Side-chain replacements in a minibinder against TcyN

The target was the L-cystine transport system ATP-binding protein TcyN.

Target sequence: MSAIEVKNLVKKFHGQTVLHGIDLEVKPGEVVAIIGPSGSGKTTLLRSINLLEQPEAGTITVGDITIDTARSLSQQKSLIRQLRQHVGFVFQNFNLFPHRTVLENIIEGPVIVKGEPKEEATARARELLAKVGLAGKETSYPRRLSGGQQQRVAIARALAMRPEVILFDEPTSALDPELVGEVLNTIRQLAQEKRTMVIVTHEMSFARDVADRAIFMDQGRIVEQGAAKALFADPEQPRTRQFLEKFLLQ

Starting binder sequence: RIEELYRRLEEIMDPEFFRHYRREIEDVRREVRRAEDLSPEEIKKVEQFLLFLIYLATTPPPSREERRR

The two are predicted to dock like this:
Amino acid sequence: MSAIEVKNLVKKFHGQTVLHGIDLEVKPGEVVAIIGPSGSGKTTLLRSINLLEQPEAGTITVGDITIDTARSLSQQKSLIRQLRQHVGFVFQNFNLFPHRTVLENIIEGPVIVKGEPKEEATARARELLAKVGLAGKETSYPRRLSGGQQQRVAIARALAMRPEVILFDEPTSALDPELVGEVLNTIRQLAQEKRTMVIVTHEMSFARDVADRAIFMDQGRIVEQGAAKALFADPEQPRTRQFLEKFLLQ
Amino acid sequence: RIEELYRRLEEIMDPEFFRHYRREIEDVRREVRRAEDLSPEEIKKVEQFLLFLIYLATTPPPSREERRR
């Protein structure tokens, strides 16, 4: 049984193929790290799972919902809406609404998208803020927060939707180095809760230590995957070893 | 690319979505209009926000009563 299944996924930009028939399976409770160089397609793959990018071919299954990307997505709107309610997405650049408070950002999905009563959504949002170490920040605006705090709000926002899977798109790449640790610790705590997560990251030590499985992508293809510690310790493919070379020597 | 994403947002959003997110949409439109002046980092930020707005626009829209709360 899979939490996420991607079959033969093809994505093109302006006629150039970026994903070359990708197959991916993620099991419930599994934490998967996707690594690779810039331009490898890892962000495009992640965004395709939630249909933020529209692939030209292949199927995407989350839970019991399957989208056939070769068919018109406008003909599958109801299925896509159902799929997205099961998927939380954390962007590199937070995507908090700057004119809304922390609380308003977190309850937007539950209230507006899912139709939950505002009082119930607010109570849960306060619990989630405490969980990410931001109790008391409910009425603050994003501009008053550090980047690390903003990203933890974005994580709380994703959790507020009660997702079955959470996708992280380079969640620390926009942060000053001193703030990276607080976000990584929050993600580590979520992994300890056996949440299903897929993480695109350049934080190699974090990926090695937190993920159950790592996937190395290059040039729009999965080159190698396996148990995270084993792949980082002794990759089998020359290209994977080349990419990890500096990390392995350290 | 951000011009393409903005056109997609315009095609899919309804009037109730626009009224609810008016300030955010007008802010992003302003950035798209000046794309030639944006740094690569600014373009990336605008792109990600447009993707987020498109995500919201393709979920069931709030009822008219919910938008008045």

All structures and binding outcomes here were predicted by computation, not measured.

The first variant put threonine in place of the binder's Phe52, which lay on helix 3 against the target's Phe91, Asn95, Phe97 and Arg157. It was predicted to bind more weakly than the baseline, meaning the best design so far, which changed only when a variant improved on it. Thr52 reached only Phe91, probably being too small to fill the site.

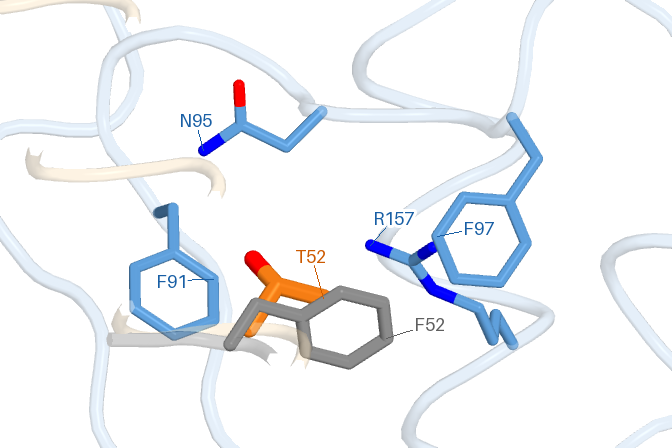
Threonine (orange) in place of Phe52 (gray), with the target's Phe91, Asn95, Phe97 and Arg157 in blue. The close-ups each come from a single predicted structure, whose polar contacts are dashed; only those that persist from model to model count as bonds in the text.

Next came tyrosine in place of Gln48, a helix 3 residue that hydrogen-bonded to the target backbone at Gln92 and Asn93. This variant underperformed in silico. Tyrosine bonded to the target's Arg47 and Gln92 but gave up those two backbone bonds, which suggested that they were worth more than the new contacts.

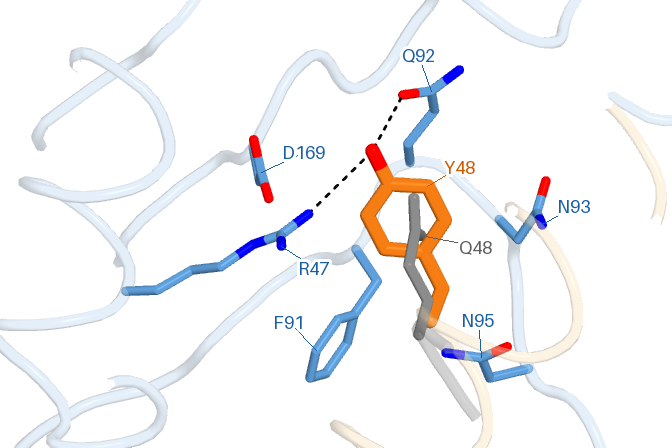
Tyrosine in place of Gln48, with the target's Arg47, Gln92 and Asn93.

Phenylalanine in place of Leu53 was paired with aspartate in place of Pro60. The leucine, on helix 3, only grazed the target's Phe97, while the proline, in the following loop, rested on the target's Arg81. The pair was predicted to be tolerated, with no clear gain, and was not kept. Phe53 settled against Phe97 while Asp60 made little contact, so a gain and a loss may have cancelled.

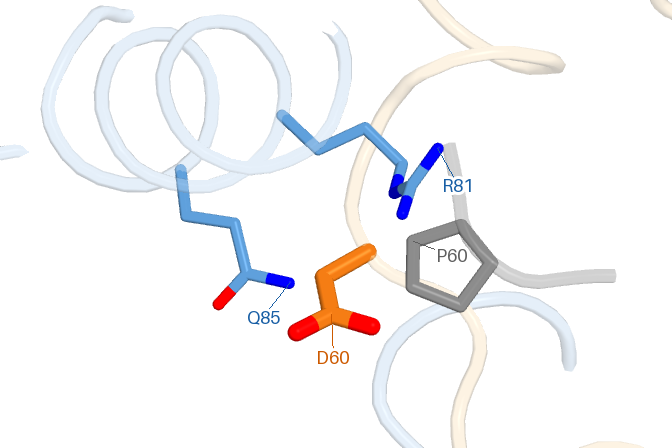
Aspartate in place of Pro60, with the target's Arg81 and Gln85.

Another variant carried glutamate in place of Gln48 and valine in place of Tyr55, both on helix 3. The glutamine held the target backbone at Gln92 and Asn93, and the tyrosine leaned on the target's Leu52 and Arg84. The design was predicted to bind more tightly and became the baseline. Glu48 preserved the backbone bonds and added a salt bridge to the target's Arg47, although it lay near the target's like-charged Asp169. Val55 kept both of the tyrosine's partners. Adding charge while retaining glutamine's shape plausibly helped, but neither replacement was tested alone.

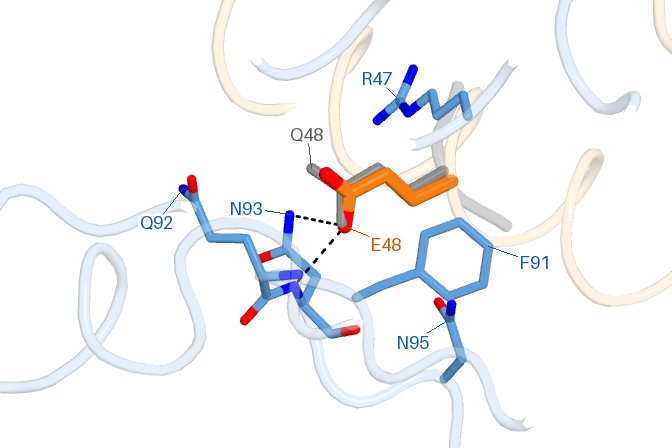
Glutamate in place of Gln48, with the target's Arg47, Phe91, Gln92 and Asn93.

On helix 2, proline was tried in place of Glu24, which touched the target's Phe97 and formed a salt bridge with its Arg100. The replacement was predicted to be severely damaging. The bridge vanished, and the binder's neighboring Arg23 let go of the target's His99. Proline lacks both a charge and a backbone amide hydrogen, so it may also have disturbed the helix.

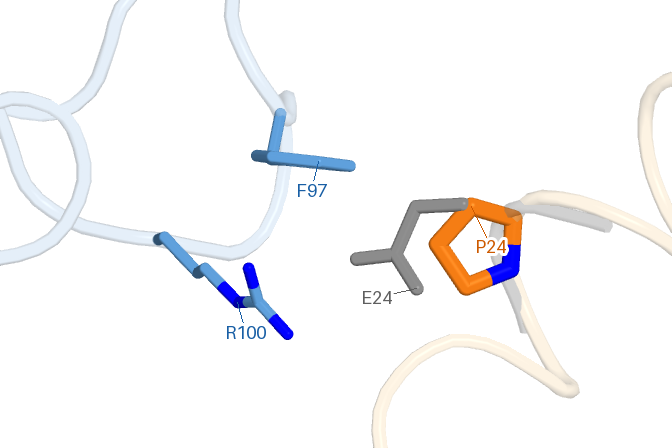
Proline in place of Glu24, with the target's Phe97 and Arg100.

Tyrosine in place of Glu48 came with methionine in place of Pro61. The glutamate engaged the target's Arg47 and the loop around its Gln92, whereas the binder's loop proline had no lasting partner. Predicted binding was much weaker. Tyr48 lay against the target loop without the salt bridge or the bonds to the Gln92 and Asn93 backbone, and Met61 merely brushed the target's Val113. The earlier tyrosine result made position 48 the likelier cause.

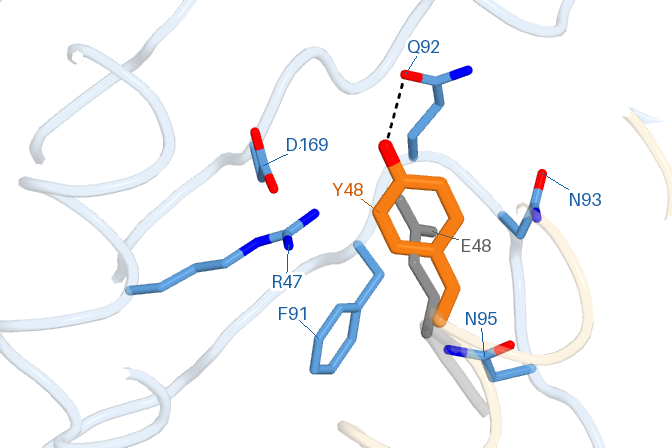
Tyrosine in place of Glu48, with the target's Arg47, Phe91, Gln92 and Asn93.

Four replacements were then combined: lysine in place of Arg1, serine in place of Arg23, tryptophan in place of Glu24 and arginine in place of Glu48. The old residues had bonded to the target's Glu53, His99, Arg100 and Arg47, respectively. The variant underperformed badly in silico. It yielded no reliable model of the complex, so its contacts could not be read, though a positive charge facing Arg47 was a plausible liability.

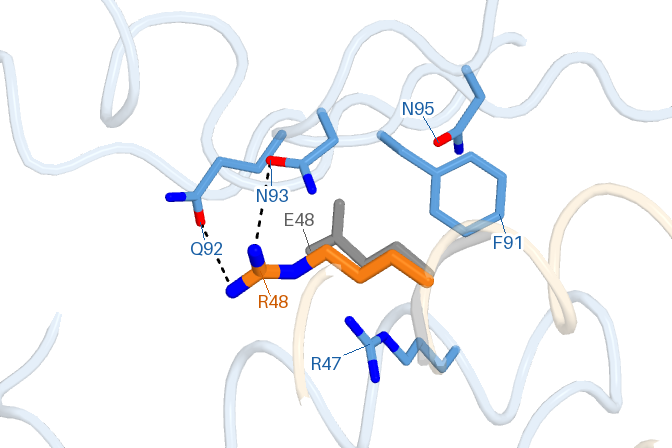
Arginine in place of Glu48, with the target's Arg47, Gln92 and Asn93.

Methionine went in place of Arg23 on helix 2, and leucine in place of Lys44 on helix 3. The originals hydrogen-bonded to the target's His99 and Gln92, respectively. This design was predicted to bind more weakly. Met23 still touched His99, but Leu44 hardly reached the target. Both hydrogen bonds were gone, and either loss could have contributed.

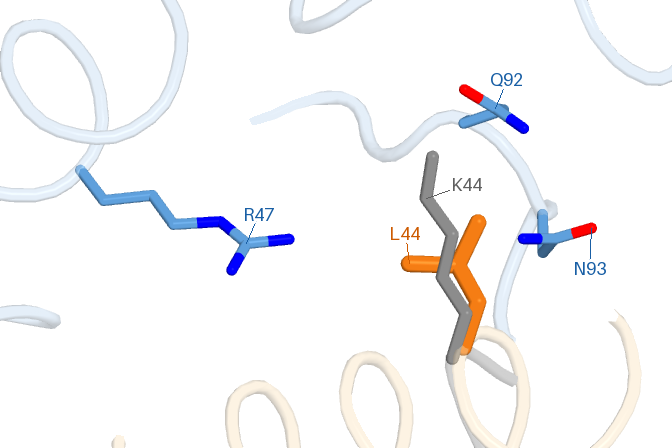
Leucine in place of Lys44, with the target's Arg47, Gln92 and Asn93.

The next variant had arginine in place of Tyr21, histidine in place of Lys45, tyrosine in place of Glu48 and tryptophan in place of Phe52. Tyr21, on helix 2, contacted the target's Phe97, Arg100 and Glu108, while the other three lined the target loop from Phe91 to Phe97. The combination was predicted to be highly damaging. Arg21 formed a salt bridge with Glu108 but lost the ring's packing, His45 made only glancing contact, Tyr48 lacked the bridge to the target's Arg47, and Trp52 lost the target's Asn95. Several of these losses may have added up.

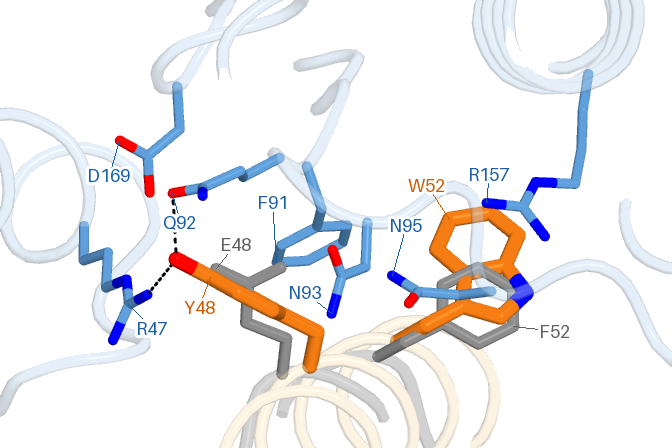
Tyrosine in place of Glu48 and tryptophan in place of Phe52, with the target's Arg47, Phe91, Phe97 and Arg157.

Alanine in place of His20 was combined with valine in place of Glu48, tyrosine in place of Thr58 and phenylalanine in place of Pro61. On the target, the histidine met Arg100, Glu108 and Ile112, the glutamate held Arg47 and the Gln92 loop, and the threonine bonded to Arg84; the proline had no steady partner. The variant was predicted to bind far more weakly. Its placement was too uncertain to interpret, although removing three hydrogen-bonding side chains offered a possible reason.

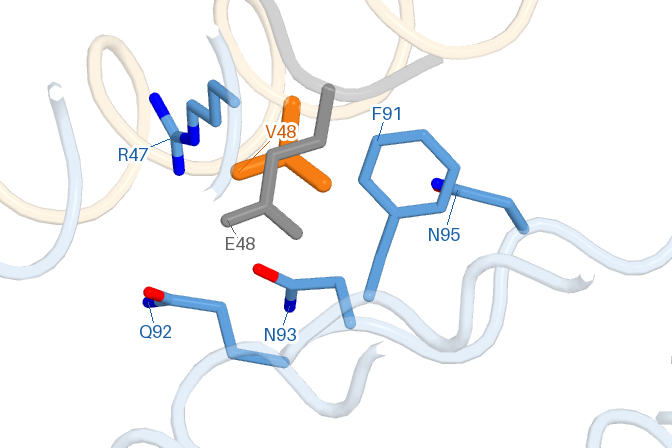
Valine in place of Glu48, with the target's Arg47, Gln92 and Asn93.

Phenylalanine was then put in place of Tyr21, which lay against the target's Phe97, Arg100 and Glu108 and hydrogen-bonded to that glutamate. The replacement was predicted to be advantageous and joined the baseline. Phe21 kept all three packing partners without the hydrogen bond, and the binder's His20 gained a bond to Arg100 and packing against Glu108. The ring appeared to be the useful part, and removing the hydroxyl may have let His20 fit better.

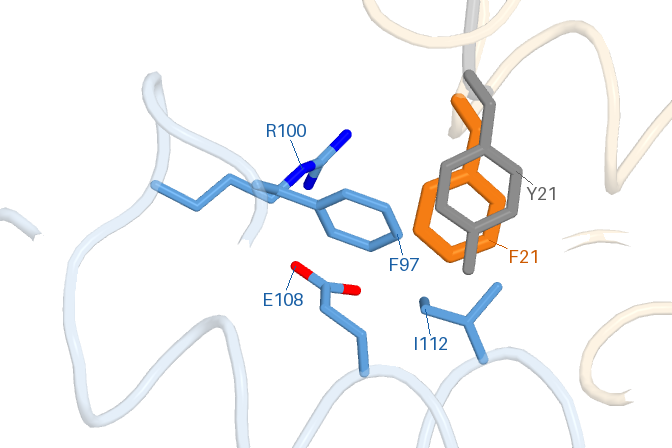
Phenylalanine in place of Tyr21, with the target's Phe97, Arg100, Glu108 and Ile112.

In the loop after helix 3, arginine went in place of Pro61, which now skimmed the target's Arg81 and Val113. Predicted binding was essentially unchanged, so the proline stayed. Arg61 rested on Val113 and the binder's Arg67 reached the target's Gly115, but these contacts apparently brought little net benefit.

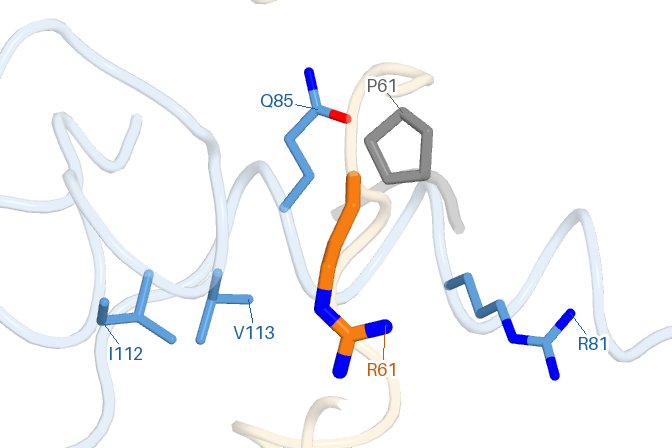
Arginine in place of Pro61, with the target's Arg81 and Val113.

A further variant placed glutamate at Ile12, histidine at both Phe52 and Val55, and aspartate in place of Pro62. Ile12, on helix 1, and Pro62, in the loop, had no stable target contacts. Phe52 sat among the target's Phe91, Asn95, Phe97 and Arg157, and Val55 touched the target's Leu52. This design outperformed the baseline in silico, and all four replacements were carried forward.

His52 kept the phenylalanine's partners and added a hydrogen bond to Arg157. His55 lay against the target's Arg84 and bonded to its Asn50 and the backbone of its Val87. Glu12 and Asp62 formed salt bridges with the target's Arg84 and Lys114, respectively, although Asp62 also approached the target's Glu116. Better polar matching probably helped, but no single replacement could be credited.

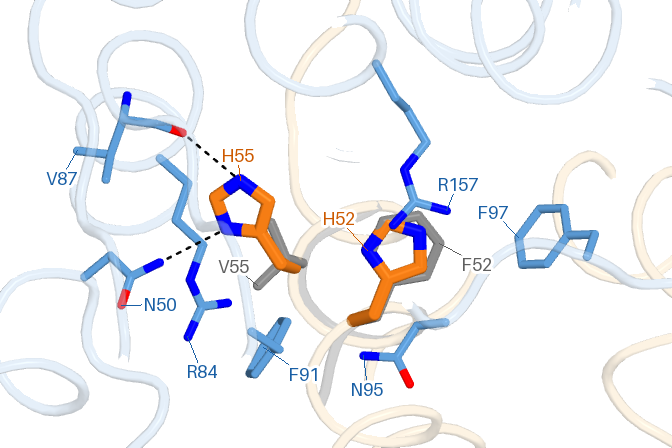
Histidines in place of Phe52 and Val55, with the target's Asn50, Arg84, Val87, Phe97 and Arg157.

Tryptophan in place of Glu24 was next joined by leucine in place of Pro60 and tyrosines in place of Asp62 and Arg67. The two acids bridged to the target's Arg100 and Lys114, the proline touched its Arg81 and Gln85, and the arginine grazed its Gly115. The set was predicted to be strongly damaging. Trp24 spread across the target from Phe97 to Arg100, while the other three made little or no contact. Broader packing apparently could not make up for the losses, which included two salt bridges.

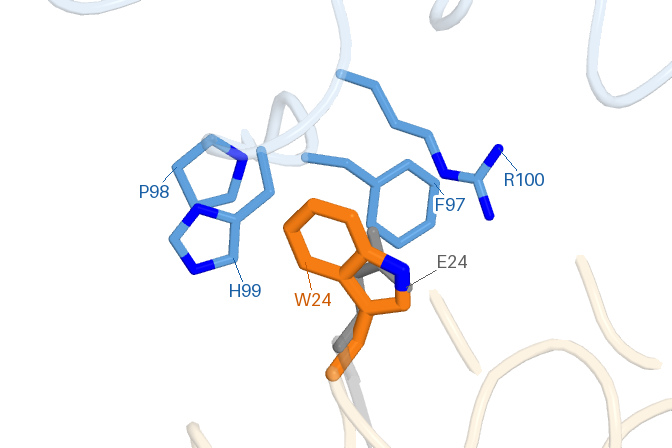
Tryptophan in place of Glu24, with the target's Phe97, Pro98, His99 and Arg100.

On helix 4, alanine was tried in place of Glu66, which had no persistent contact with the target. The variant underperformed in silico. Ala66 was equally uninvolved, and although a few distant contacts shifted, they did not clearly explain the result.

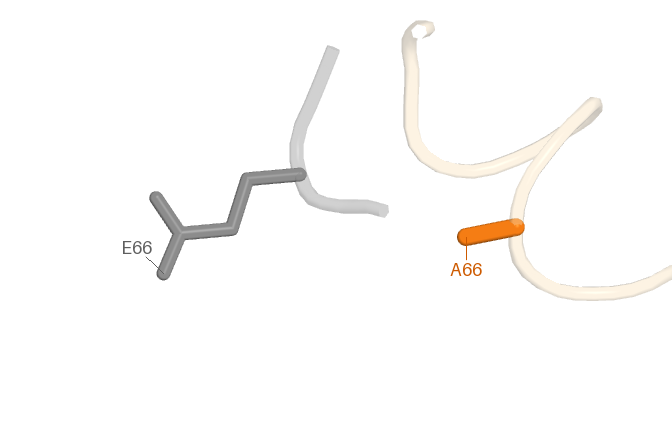
Alanine in place of Glu66, with the old binder laid onto the new pose and no target residue close enough to draw.

Isoleucine went in place of Thr59, a loop residue nestled against the target's Gln85, Val113 and Met161. The design was predicted to bind more weakly. Ile59 had the same partners, leaving the cause unclear. Its extra bulk may have shifted the loop, since the binder's Pro61 lost touch with the target's Lys114.

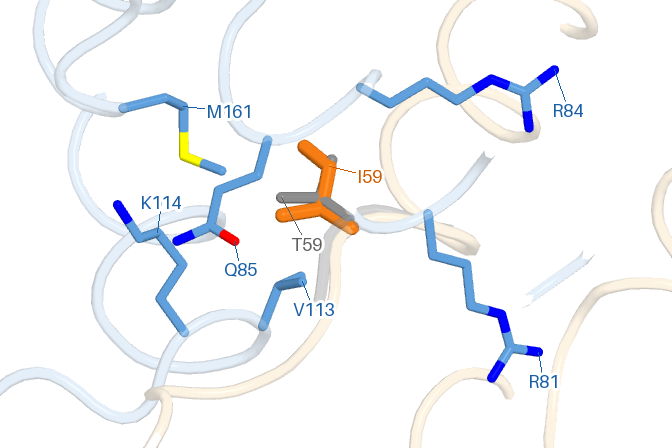
Isoleucine in place of Thr59, with the target's Gln85, Val113, Lys114 and Met161.

Leucines in place of Arg23 and Glu48 came with threonine in place of Glu47 and valine in place of Leu53. The arginine bonded to the target's His99, both glutamates paired with the target's Arg47, and Leu53 touched the target's Phe97. Much weaker binding was predicted. Val53 retained its partner, but the His99 bond, both salt bridges and the bonds to the target's Gln92 and Asn93 backbone disappeared. Those polar losses were the likely cause.

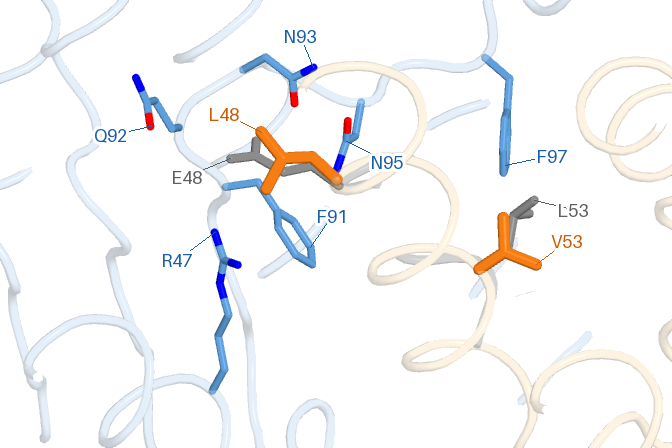
Leucine in place of Glu48 and valine in place of Leu53, with the target's Arg47, Gln92, Asn93 and Phe97.

Proline in place of Glu24 was paired with serine in place of Thr58. The glutamate met the target's Phe97 and Arg100, and the threonine, at the end of helix 3, met its Arg81 and Arg84. This variant underperformed by a wide margin in silico. Ser58 reproduced the threonine's contacts, whereas Pro24 lost the salt bridge and its helix 2 neighbors lost contacts too. Given its earlier effect alone, proline was probably responsible.

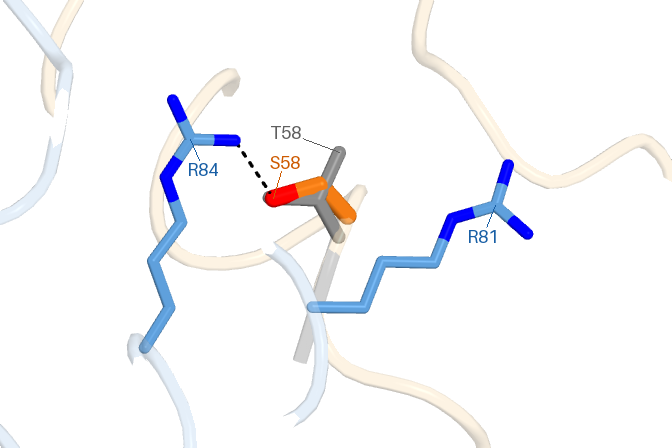
Serine in place of Thr58, with the target's Arg81 and Arg84.

The best design overall differed from the start by Glu12, Phe21, Glu48, His52, His55 and Asp62. It was predicted to bind far more tightly than the starting binder, with a confidently modelled interface.

Final binder sequence: RIEELYRRLEEEMDPEFFRHFRREIEDVRREVRRAEDLSPEEIKKVEEFLLHLIHLATTPPDSREERRR

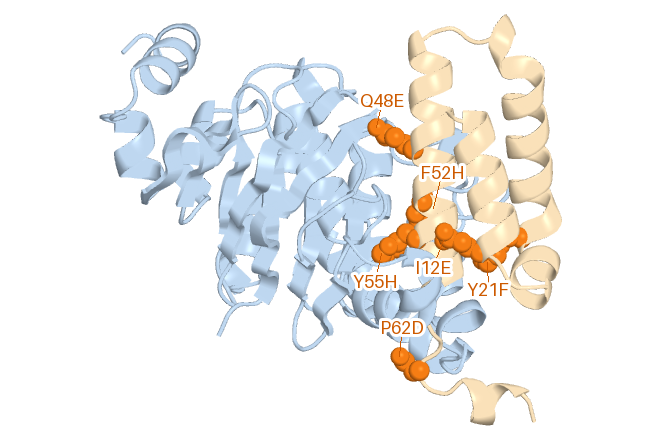
The whole final complex, with the target pale blue, the binder pale orange and the side chains that differ from the start as orange spheres.

The predictions favored a binder that packed helices 2 and 3 around the target's Phe97 and offered acids to its basic residues. On helix 3, position 48 did best as glutamate, reaching both the target's Arg47 and its backbone at Gln92 and Asn93. Position 52 suited a single ring, phenylalanine or histidine. On helix 2, the preferred residues were phenylalanine at 21 and glutamate at 24, facing the target's Arg100, with His20 and Arg23 supplying hydrogen bonds. Histidines at 52 and 55 and acids at 12 and 62 were favored as a group.

The predictions disfavored proline at 24, tyrosine at 48, threonine at 52, isoleucine at 59 and alanine at 66, each tested alone. They also went against every combination that traded the glutamate at 24 or 48 for a hydrophobic or positively charged side chain, even when the new residue touched more of the target.